# Reading a nanobody interface on a Brucella DUF2958 protein

Target, a DUF2958 domain-containing protein from Brucella anthropi (possibly one domain of it): MLLTPQQRLKLAENNRNCEADHPPVVKLFVPNTKAMWLLKDMLPDGDMCFGLCDLGLGEPELGYVSLKELEQLLIFNLWRVERDDSFQTDLPLSKWTAAARIAGSIIDPE

Starting nanobody (VHH): QVQLQESGGGLVQAGGSLRLSCAASGTDIRYYRMGWYRQAPGKEREFVATINRDGSTKYADSVKGRFTISRDNAKNTVYLQMNSLKPEDTAVYYCAVQRRALPGGDYWGQGTQVTVSS

This is the structural model for those sequences.
């Protein structure tokens, strides 16, 4: 399971007020790559999440991503998407996005 | 599996109009940028138009004012309305979905031929 039950609840809760600039709840990444996703909310289908997405190609972008597709992702037949259990932030997603656009990659804005 | 199927191509006189359709399956286009590209014989594939999730659009300079991209998310379909067609618009037209949140997330259709006669 990519997400803890608490993270799923928070992502769903954020979607009830999806216009608000919530902090991202969870950071997902692929080890040994620059791929990373900071997820803010989750649609009622329990699968489509919105967040800041960075494939390591210099164009971090807000968008939707399917949790089922992330769970199935396998890079070079070796690496899977993992959760960063140490990730915590009070900064809204917009601050993360602004810093990422300037840097060309997701960085801690502070 | 993601599939894109173009339709609506054909032979048309210069100055005429065509409407291309691209029906998607295996993905919900509502979440993604969609685009049209074209390739004339012996030439490289070139950008024609894109439409973002929010409905904002971009066009190649050569088609601005003549072509309109649109989307119908309920039908999972994207359209290209082509007016005032010129012989230079003759090409195979390809639909694309750009799923930039996933590695290898982009898909292309097989294309539909548009031929504009003088």
């Amino acid at each position: 399971m990519l997400l803890t039950p608490q993270q799923r609840l928070k992502l769903a809760e954020n979607n009830r007020n999806c216009e608000a600039d919530h902090p991202p709840v969870v950071k997902l990444f692929v080890p040994n790559t620059k791929a990373m996703w900071l997820l803010k909310d989750m649609l009622p289908d329990g699968d489509m999440c919105f967040g800041l997405c960075d494939l390591g190609l210099g164009e971090p972008e807000l968008g939707y991503v399917s949790l089922k597709e992330l769970e199935q992702l396998l890079i070079f037949n070796l690496w899977r998407v993992e959760r960063d259990d140490s990730f915590q932030t009070d900064l809204p997603l917009s601050k993360w996005t602004a810093a990422a656009r300037i840097a060309g990659s997701i960085i801690d804005p502070e | 599996q993601v599939q894109l199927q173009e339709s609506g191509g054909g032979l048309v006189q210069a100055g005429g109009s065509l409407r291309l359709s691209c029906a998607a399956s295996g993905t919900d286009i509502r979440y993604y940028r969609m685009g049209w590209y074209r390739q004339a014989p012996g030439k490289e594939r070139e950008f024609v138009a894109t439409i973002n999730r929010d409905g904002s659009t971009k066009y190649a300079d050569s088609v601005k004012g003549r072509f309109t991209i649109s989307r119908d998310n309920a039908k999972n379909t994207v359209y290209l309305q082509m007016n005032s067609l010129k012989p230079e618009d003759t090409a195979v037209y390809y639909c694309a979905v750009q799923r930039r949140a996933l590695p290898g997330g982009d898909y292309w259709g097989q294309g539909t031929q548009v031929t504009v006669s003088s």

The site combines target strands (W37, F50, C53 and E61 to V65), helical residues such as E69 and L70, and loop residues including L55, E59, L73 and I75. It offers greasy and aromatic surface alongside several acids. The nanobody initially reaches it with Y31 in CDR1, R53 in CDR2 and residues 99 to 103 in CDR3.

All structures and binding outcomes here are computed, and none is measured. Numbering runs sequentially along each chain, with no antibody scheme. Mutations are always in the nanobody, and each mutant is compared with the parent sequence, meaning the best design so far.

## 1. Y31M, P103V

This mutant is predicted to bind much worse. In the parent, nanobody Y31 rests against target L43, M48 and Y64, while P103 lies against target L55, L73 and I75. Both replacements are hydrophobic, but they give up an aromatic ring and proline's backbone constraint. The model cannot place the mutant reliably, so neither loss can be singled out.

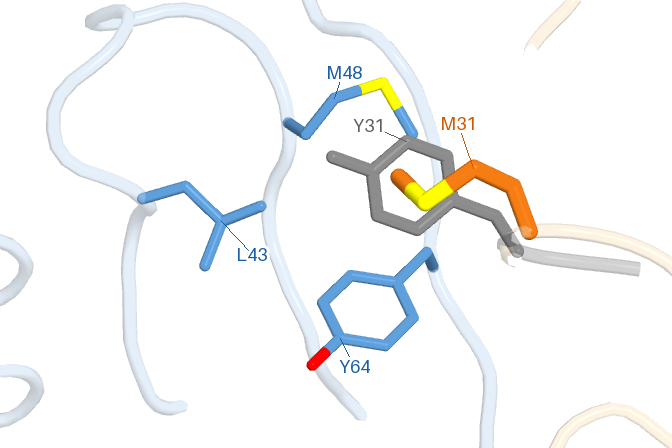
Y31M, laid onto the earlier design's pose, is shown near target L43, M48 and Y64, with the old side chain gray, the new one orange and target residues blue. Dashes in these pictures mark polar contacts in a single prediction; the text counts only contacts that most of the models share.

## 2. R53S, A101G

The predicted effect is positive, and this becomes the parent sequence. In CDR2, R53 leans on target Y64, whereas serine finds no lasting partner. In CDR3, glycine gives up alanine's contacts with target C53 and V65 but keeps the backbone hydrogen bond to target W37.

Lost contacts don't explain a gain. Glycine may let the loop settle more comfortably, or the arginine may have been an awkward fit.

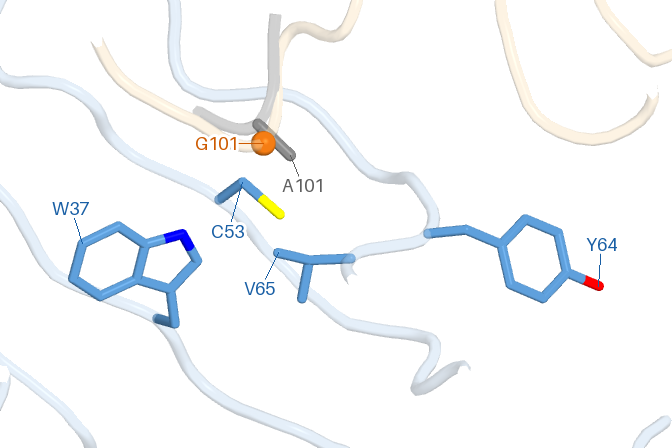
A101G is shown with target W37, C53, Y64 and V65.

## 3. R99F, L102R, P103I

By the model, this mutant is far less likely to bind. Phenylalanine cannot make the salt bridge from nanobody R99 to target E69. Arginine puts a charge where L102 touches target V65, E69 and L70, and isoleucine replaces the neighboring proline. No dependable pose emerges, perhaps because so much of CDR3 changes at once.

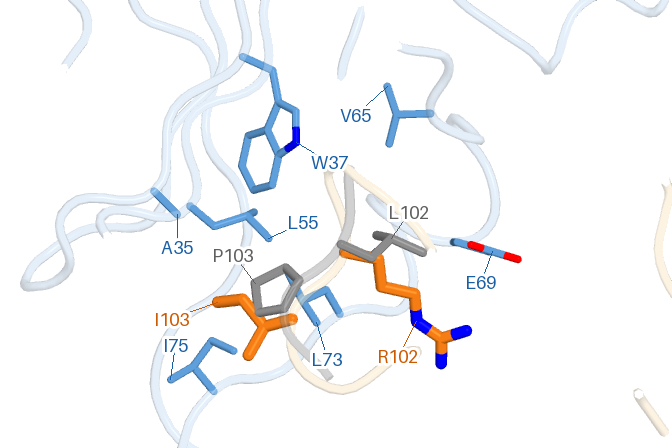
L102R and P103I are shown with target A35, W37, L55, V65, E69, L73 and I75.

## 4. Y31W, R99H, L102H

The predicted effect is strongly negative. Tryptophan needs more room than nanobody Y31 takes beside target L43, M48 and Y64. Histidine, being short and mostly neutral, is an unlikely stand-in for either R99's pairing with target E69 or L102's greasy contact. These are only possible causes, as the mutant's placement is uncertain.

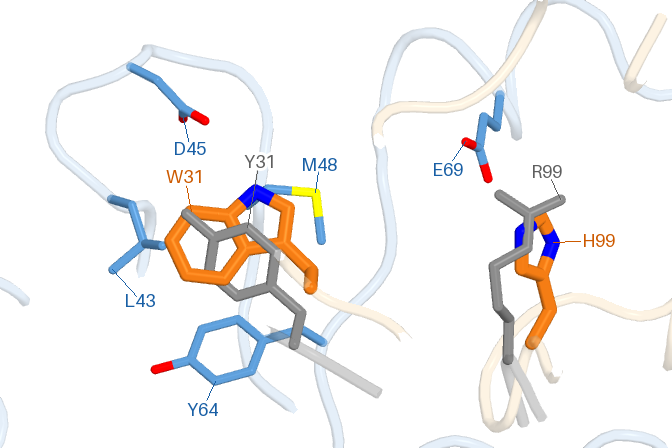
Y31W and R99H are shown with target L43, D45, M48, Y64 and E69.

## 5. R99E, G101A, P103L

Here the nanobody is predicted to bind far worse. Glutamate reverses the charge that faces target E69 in the parent, which could cause repulsion. Leucine changes the shape presented to target L55, L73 and I75. Alanine at 101 is compatible with the starting pose, so it probably isn't the whole reason the model finds no convincing complex.

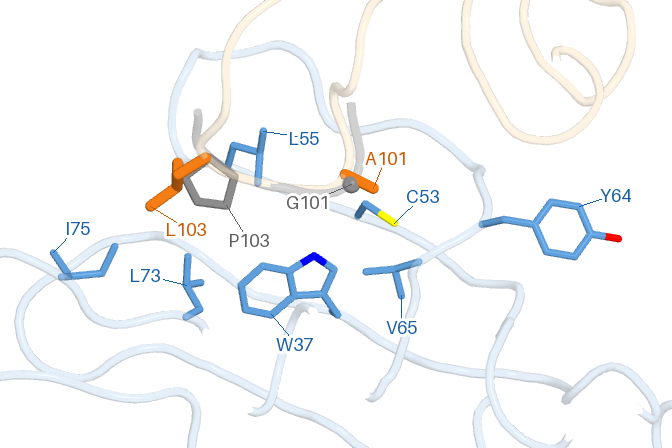
G101A and P103L are shown with target W37, C53, L55, Y64, V65, L73 and I75.

## 6. Y32W, R99L

Binding becomes much less likely, by the model. Nanobody Y32 only grazes target M48, Y64 and E69 in the parent. A larger ring might fill that space or crowd it, while leucine at 99 removes the charge pairing with E69. With no trustworthy pose, their effects can't be separated.

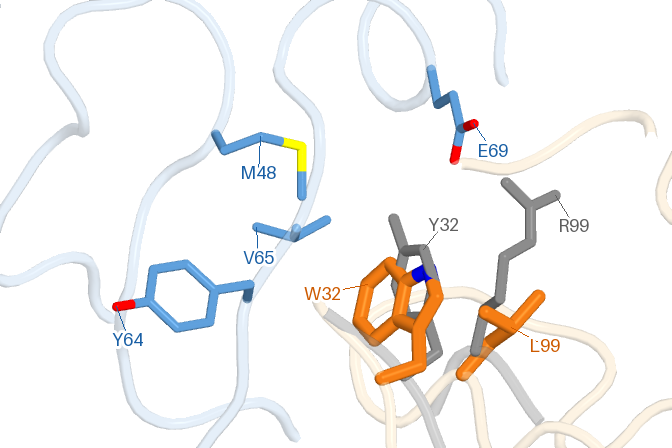
Y32W and R99L are shown with target M48, Y64, V65 and E69.

## 7. Y31S, P103D

This pair has a large negative predicted effect, and the model settles on no clear binding mode. Serine offers little of the surface that nanobody Y31 lays against target L43, M48 and Y64. Aspartate brings a charge to target L55, L73 and I75, where shedding its water would probably be costly.

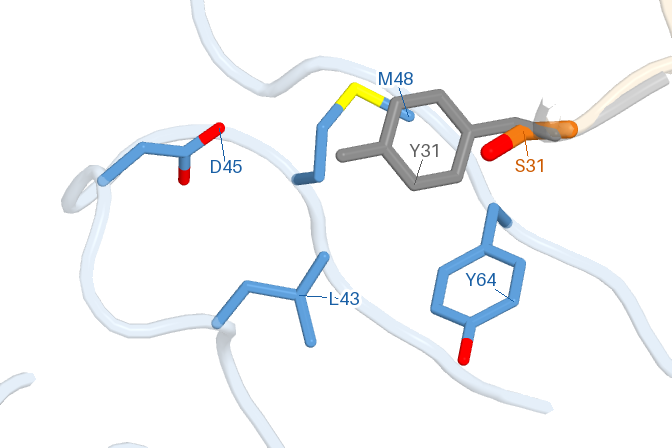
Y31S, laid onto the earlier design's pose, is shown with target L43, D45, M48 and Y64.

## 8. Y31I, P103F

The mutant is predicted to bind much worse. On paper, isoleucine suits the target patch around L43 and M48, and phenylalanine suits the one around L55 and I75. Yet the complex is too uncertain to read contacts from. Matching grease with grease is apparently not enough, and shape may matter at either position.

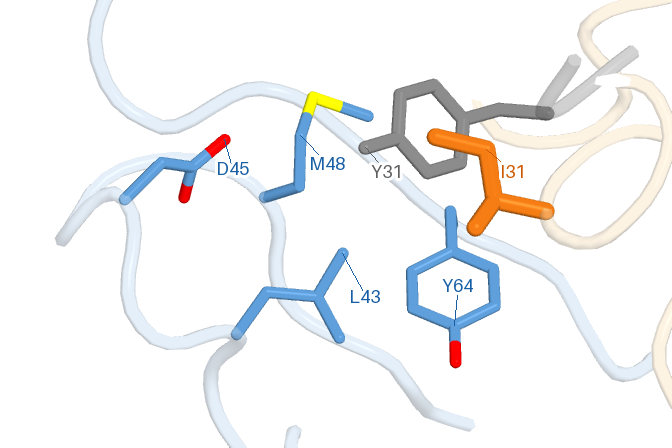
Y31I is shown with target L43, D45, M48 and Y64.

## 9. R100Y, P103A

The model makes this mutant far less likely to bind. Tyrosine cannot reproduce the salt bridge between nanobody R100 and target E59, and alanine offers less than proline to target L55, L73 and I75. Losing polar and hydrophobic support together may be why no reliable pose remains.

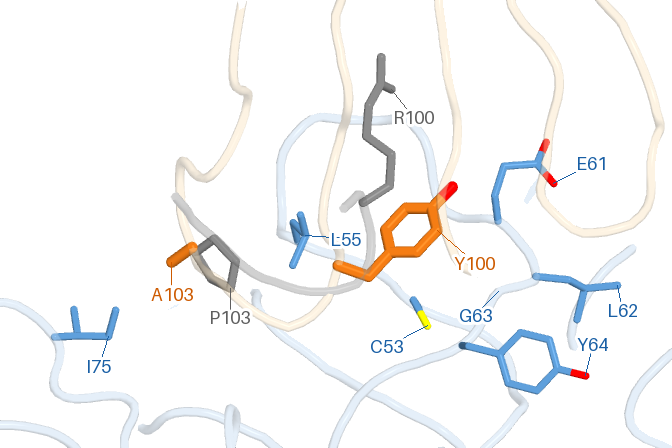
R100Y and P103A are shown with target C53, L55, E61, L62, G63, Y64 and I75.

## 10. R100I, L102I, P103A

The predicted effect is negative. Nanobody I100 touches target E61 in place of the salt bridge to E59. I102 keeps target E69 but loses V65 and L70, and A103 merely brushes target L55, no longer reaching L73 or I75. A thinner CDR3 interface at each mutated position plausibly accounts for the decline.

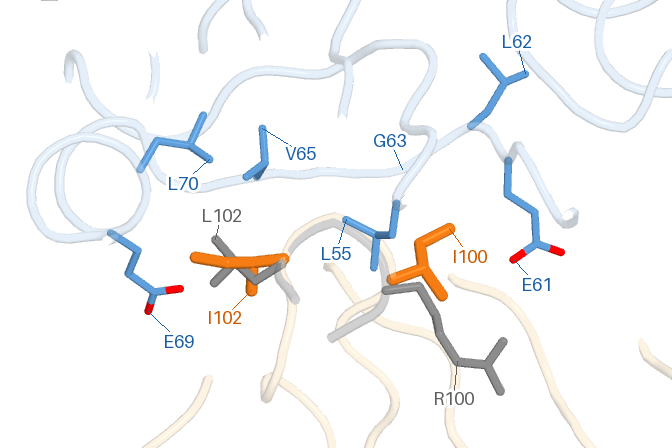
L102I and R100I are shown with target L55, E61, L62, G63, V65, E69 and L70.

## 11. R33N, R99K, G101Y

This combination is predicted to bind far worse, with no well-defined pose. Asparagine removes the charge that pairs nanobody R33 with target E61, although lysine at 99 could in principle still pair with target E69. Tyrosine adds bulk where the backbone of nanobody G101 bonds to target W37, so crowding is another suspect.

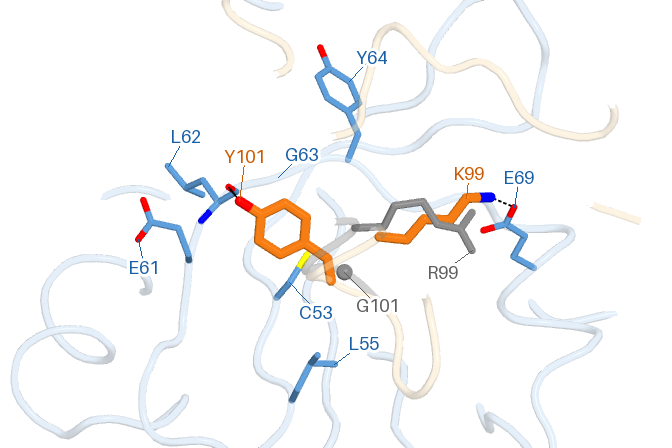
G101Y and R99K are shown with target C53, L55, E61, L62, G63, Y64 and E69.

## 12. Y31L, S53Y, P103W

By the model, this mutant is much more likely to bind, and it becomes the parent sequence. Nanobody L31 preserves the contacts with target L43, M48 and Y64. Y53 engages target F50 and Y64, where serine had no regular partner.

Nanobody W103 keeps proline's partners, target L55, L73 and I75, while also reaching A35 and W37 and hydrogen bonding to the L55 backbone. Next door, nanobody L102 trades target V65 and E69 for L73.

Tryptophan combines a broad ring with an NH donor, which may suit this patch in a way the earlier replacements, phenylalanine included, do not. Still, the gain belongs to the mutations as a set.

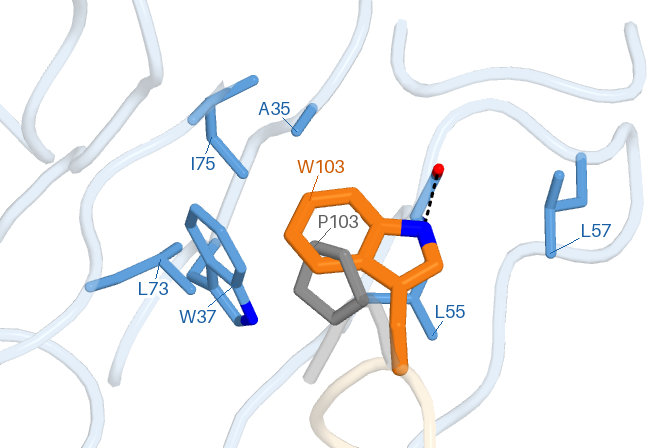
P103W is shown with target A35, W37, L55, L57, L73 and I75.

## 13. Y53L, R99N

The predicted effect is positive, and both mutations carry into the new parent sequence. Nanobody L53 retains target F50 and Y64 and adds L62 and G63, suggesting a closer fit along the strand. N99 gives up the salt bridge to target E69 and only skims L55 and Y64. That bridge is therefore dispensable in this background, despite the earlier losses involving position 99.

The surroundings shift too. Nanobody R33 switches from target E61 to E59, and L31 loses target L43 and M48. Nanobody N52 now touches target E61, while D54 comes close to that same acid, a potentially repulsive pairing.

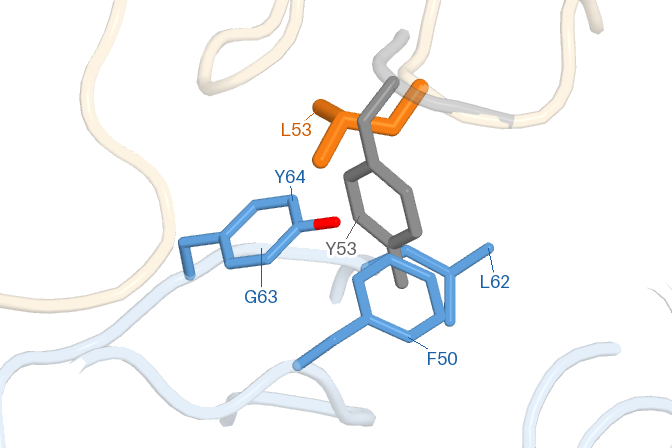
Y53L is shown with target F50, L62, G63 and Y64, with the old binder laid onto the new pose.

## 14. L31Y, N99R, W103P

This mutant is predicted to bind much worse. The restored starting residues recover their old contacts: nanobody Y31 with target L43, M48 and Y64, R99 with E69, and P103 with L55, L73 and I75. Nanobody L102 also regains target V65 and L70.

The cost is tryptophan's reach to target A35 and W37 and its hydrogen bond to L55. The nanobody also loses the links from R33 to target E59, N52 to E61 and L53 to F50. The newer set of contacts seems to be worth more than the old one.

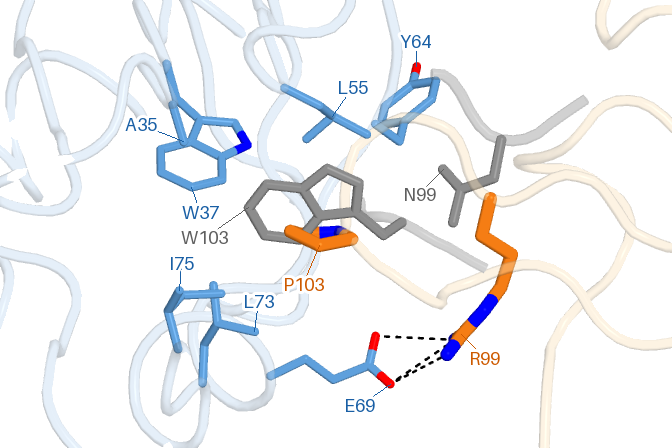
W103P and N99R are shown with target A35, W37, L55, Y64, E69, L73 and I75.

## 15. R33H, N52P

The predicted effect is sharply negative. Nanobody H33 touches target E61 and hydrogen bonds to the L62 backbone, but the salt bridge to E59 is gone. P52 loses asparagine's contact with target E61, and proline may also distort CDR2. Nanobody D54 no longer sits close to E61, yet any relief from repulsion evidently fails to compensate.

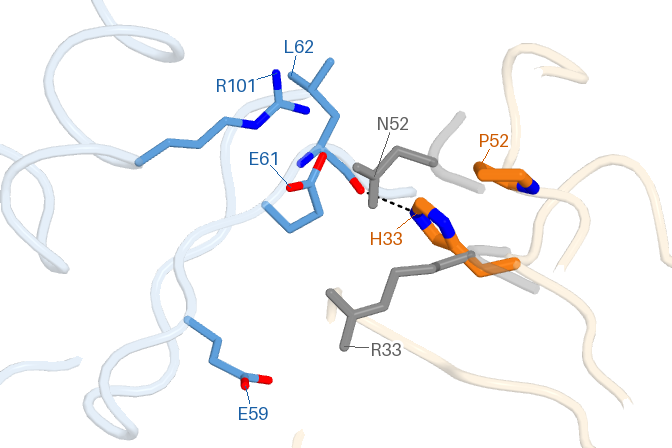
R33H and N52P are shown with target E59, E61, L62 and R101.

## 16. D28T, D54E, W103P

By the model, binding is far less likely. Nanobody position 28 makes no consistent contact either way. E54 keeps the salt bridge to target R101 but loses L62 and moves clear of E61. P103 covers target L55, L73 and I75, without tryptophan's hydrogen bond or its contacts with A35 and W37.

Nanobody R33 and R100 gain salt bridges to target E61, while N52 loses E61 and L53 loses F50 and L62. W103P is shared with mutant 14, which points to the tryptophan's importance, though it is never changed alone.

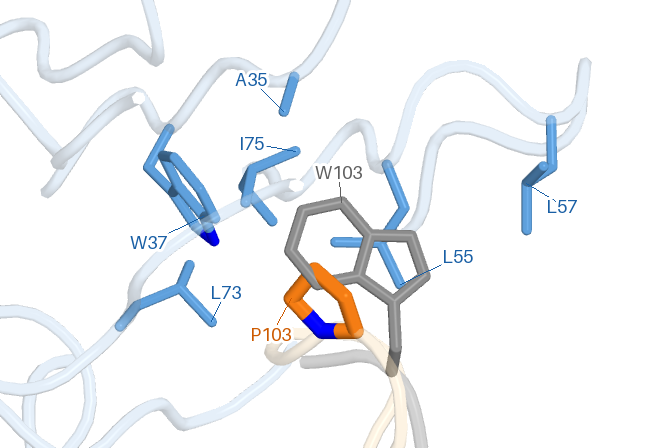
W103P is shown with target A35, W37, L55, L57, L73 and I75.

## What this target wants

Mutant 13 is the best overall and is predicted to bind much better than the start, with a confidently modelled interface. Its net mutations are Y31L, R53L, R99N, A101G and P103W.

Final nanobody: QVQLQESGGGLVQAGGSLRLSCAASGTDIRLYRMGWYRQAPGKEREFVATINLDGSTKYADSVKGRFTISRDNAKNTVYLQMNSLKPEDTAVYYCAVQNRGLWGGDYWGQGTQVTVSS

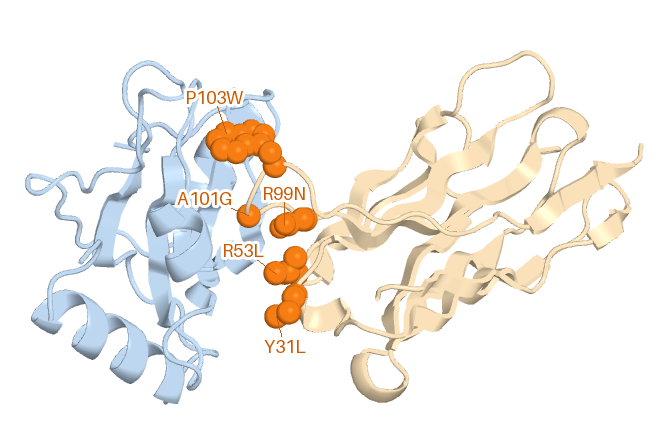
The whole final complex is shown with the target pale blue, the nanobody pale orange and the side chains that differ from the start as orange spheres.

In CDR3, the predictions favor tryptophan at 103, covering target A35, W37, L55 and L73 and hydrogen bonding to the L55 backbone. They favor keeping leucine beside it at 102 and glycine at 101, whose backbone bonds to target W37. Position 99 can be a neutral asparagine in this setting.

In the other loops, the favored design puts leucine at 53 against target F50 and L62 to Y64, and leucine at 31 against Y64. Around these hydrophobic contacts, nanobody R33 and R100 pair with target E59, N52 touches target E61, and D54 and S56 engage target R101.

The predictions discourage small or charged residues at 103, bulk at 101, proline at 52 and replacing the arginines at 33 and 100. Since every mutant combines mutations, these preferences are inferences, best supported when the favored residues are kept together.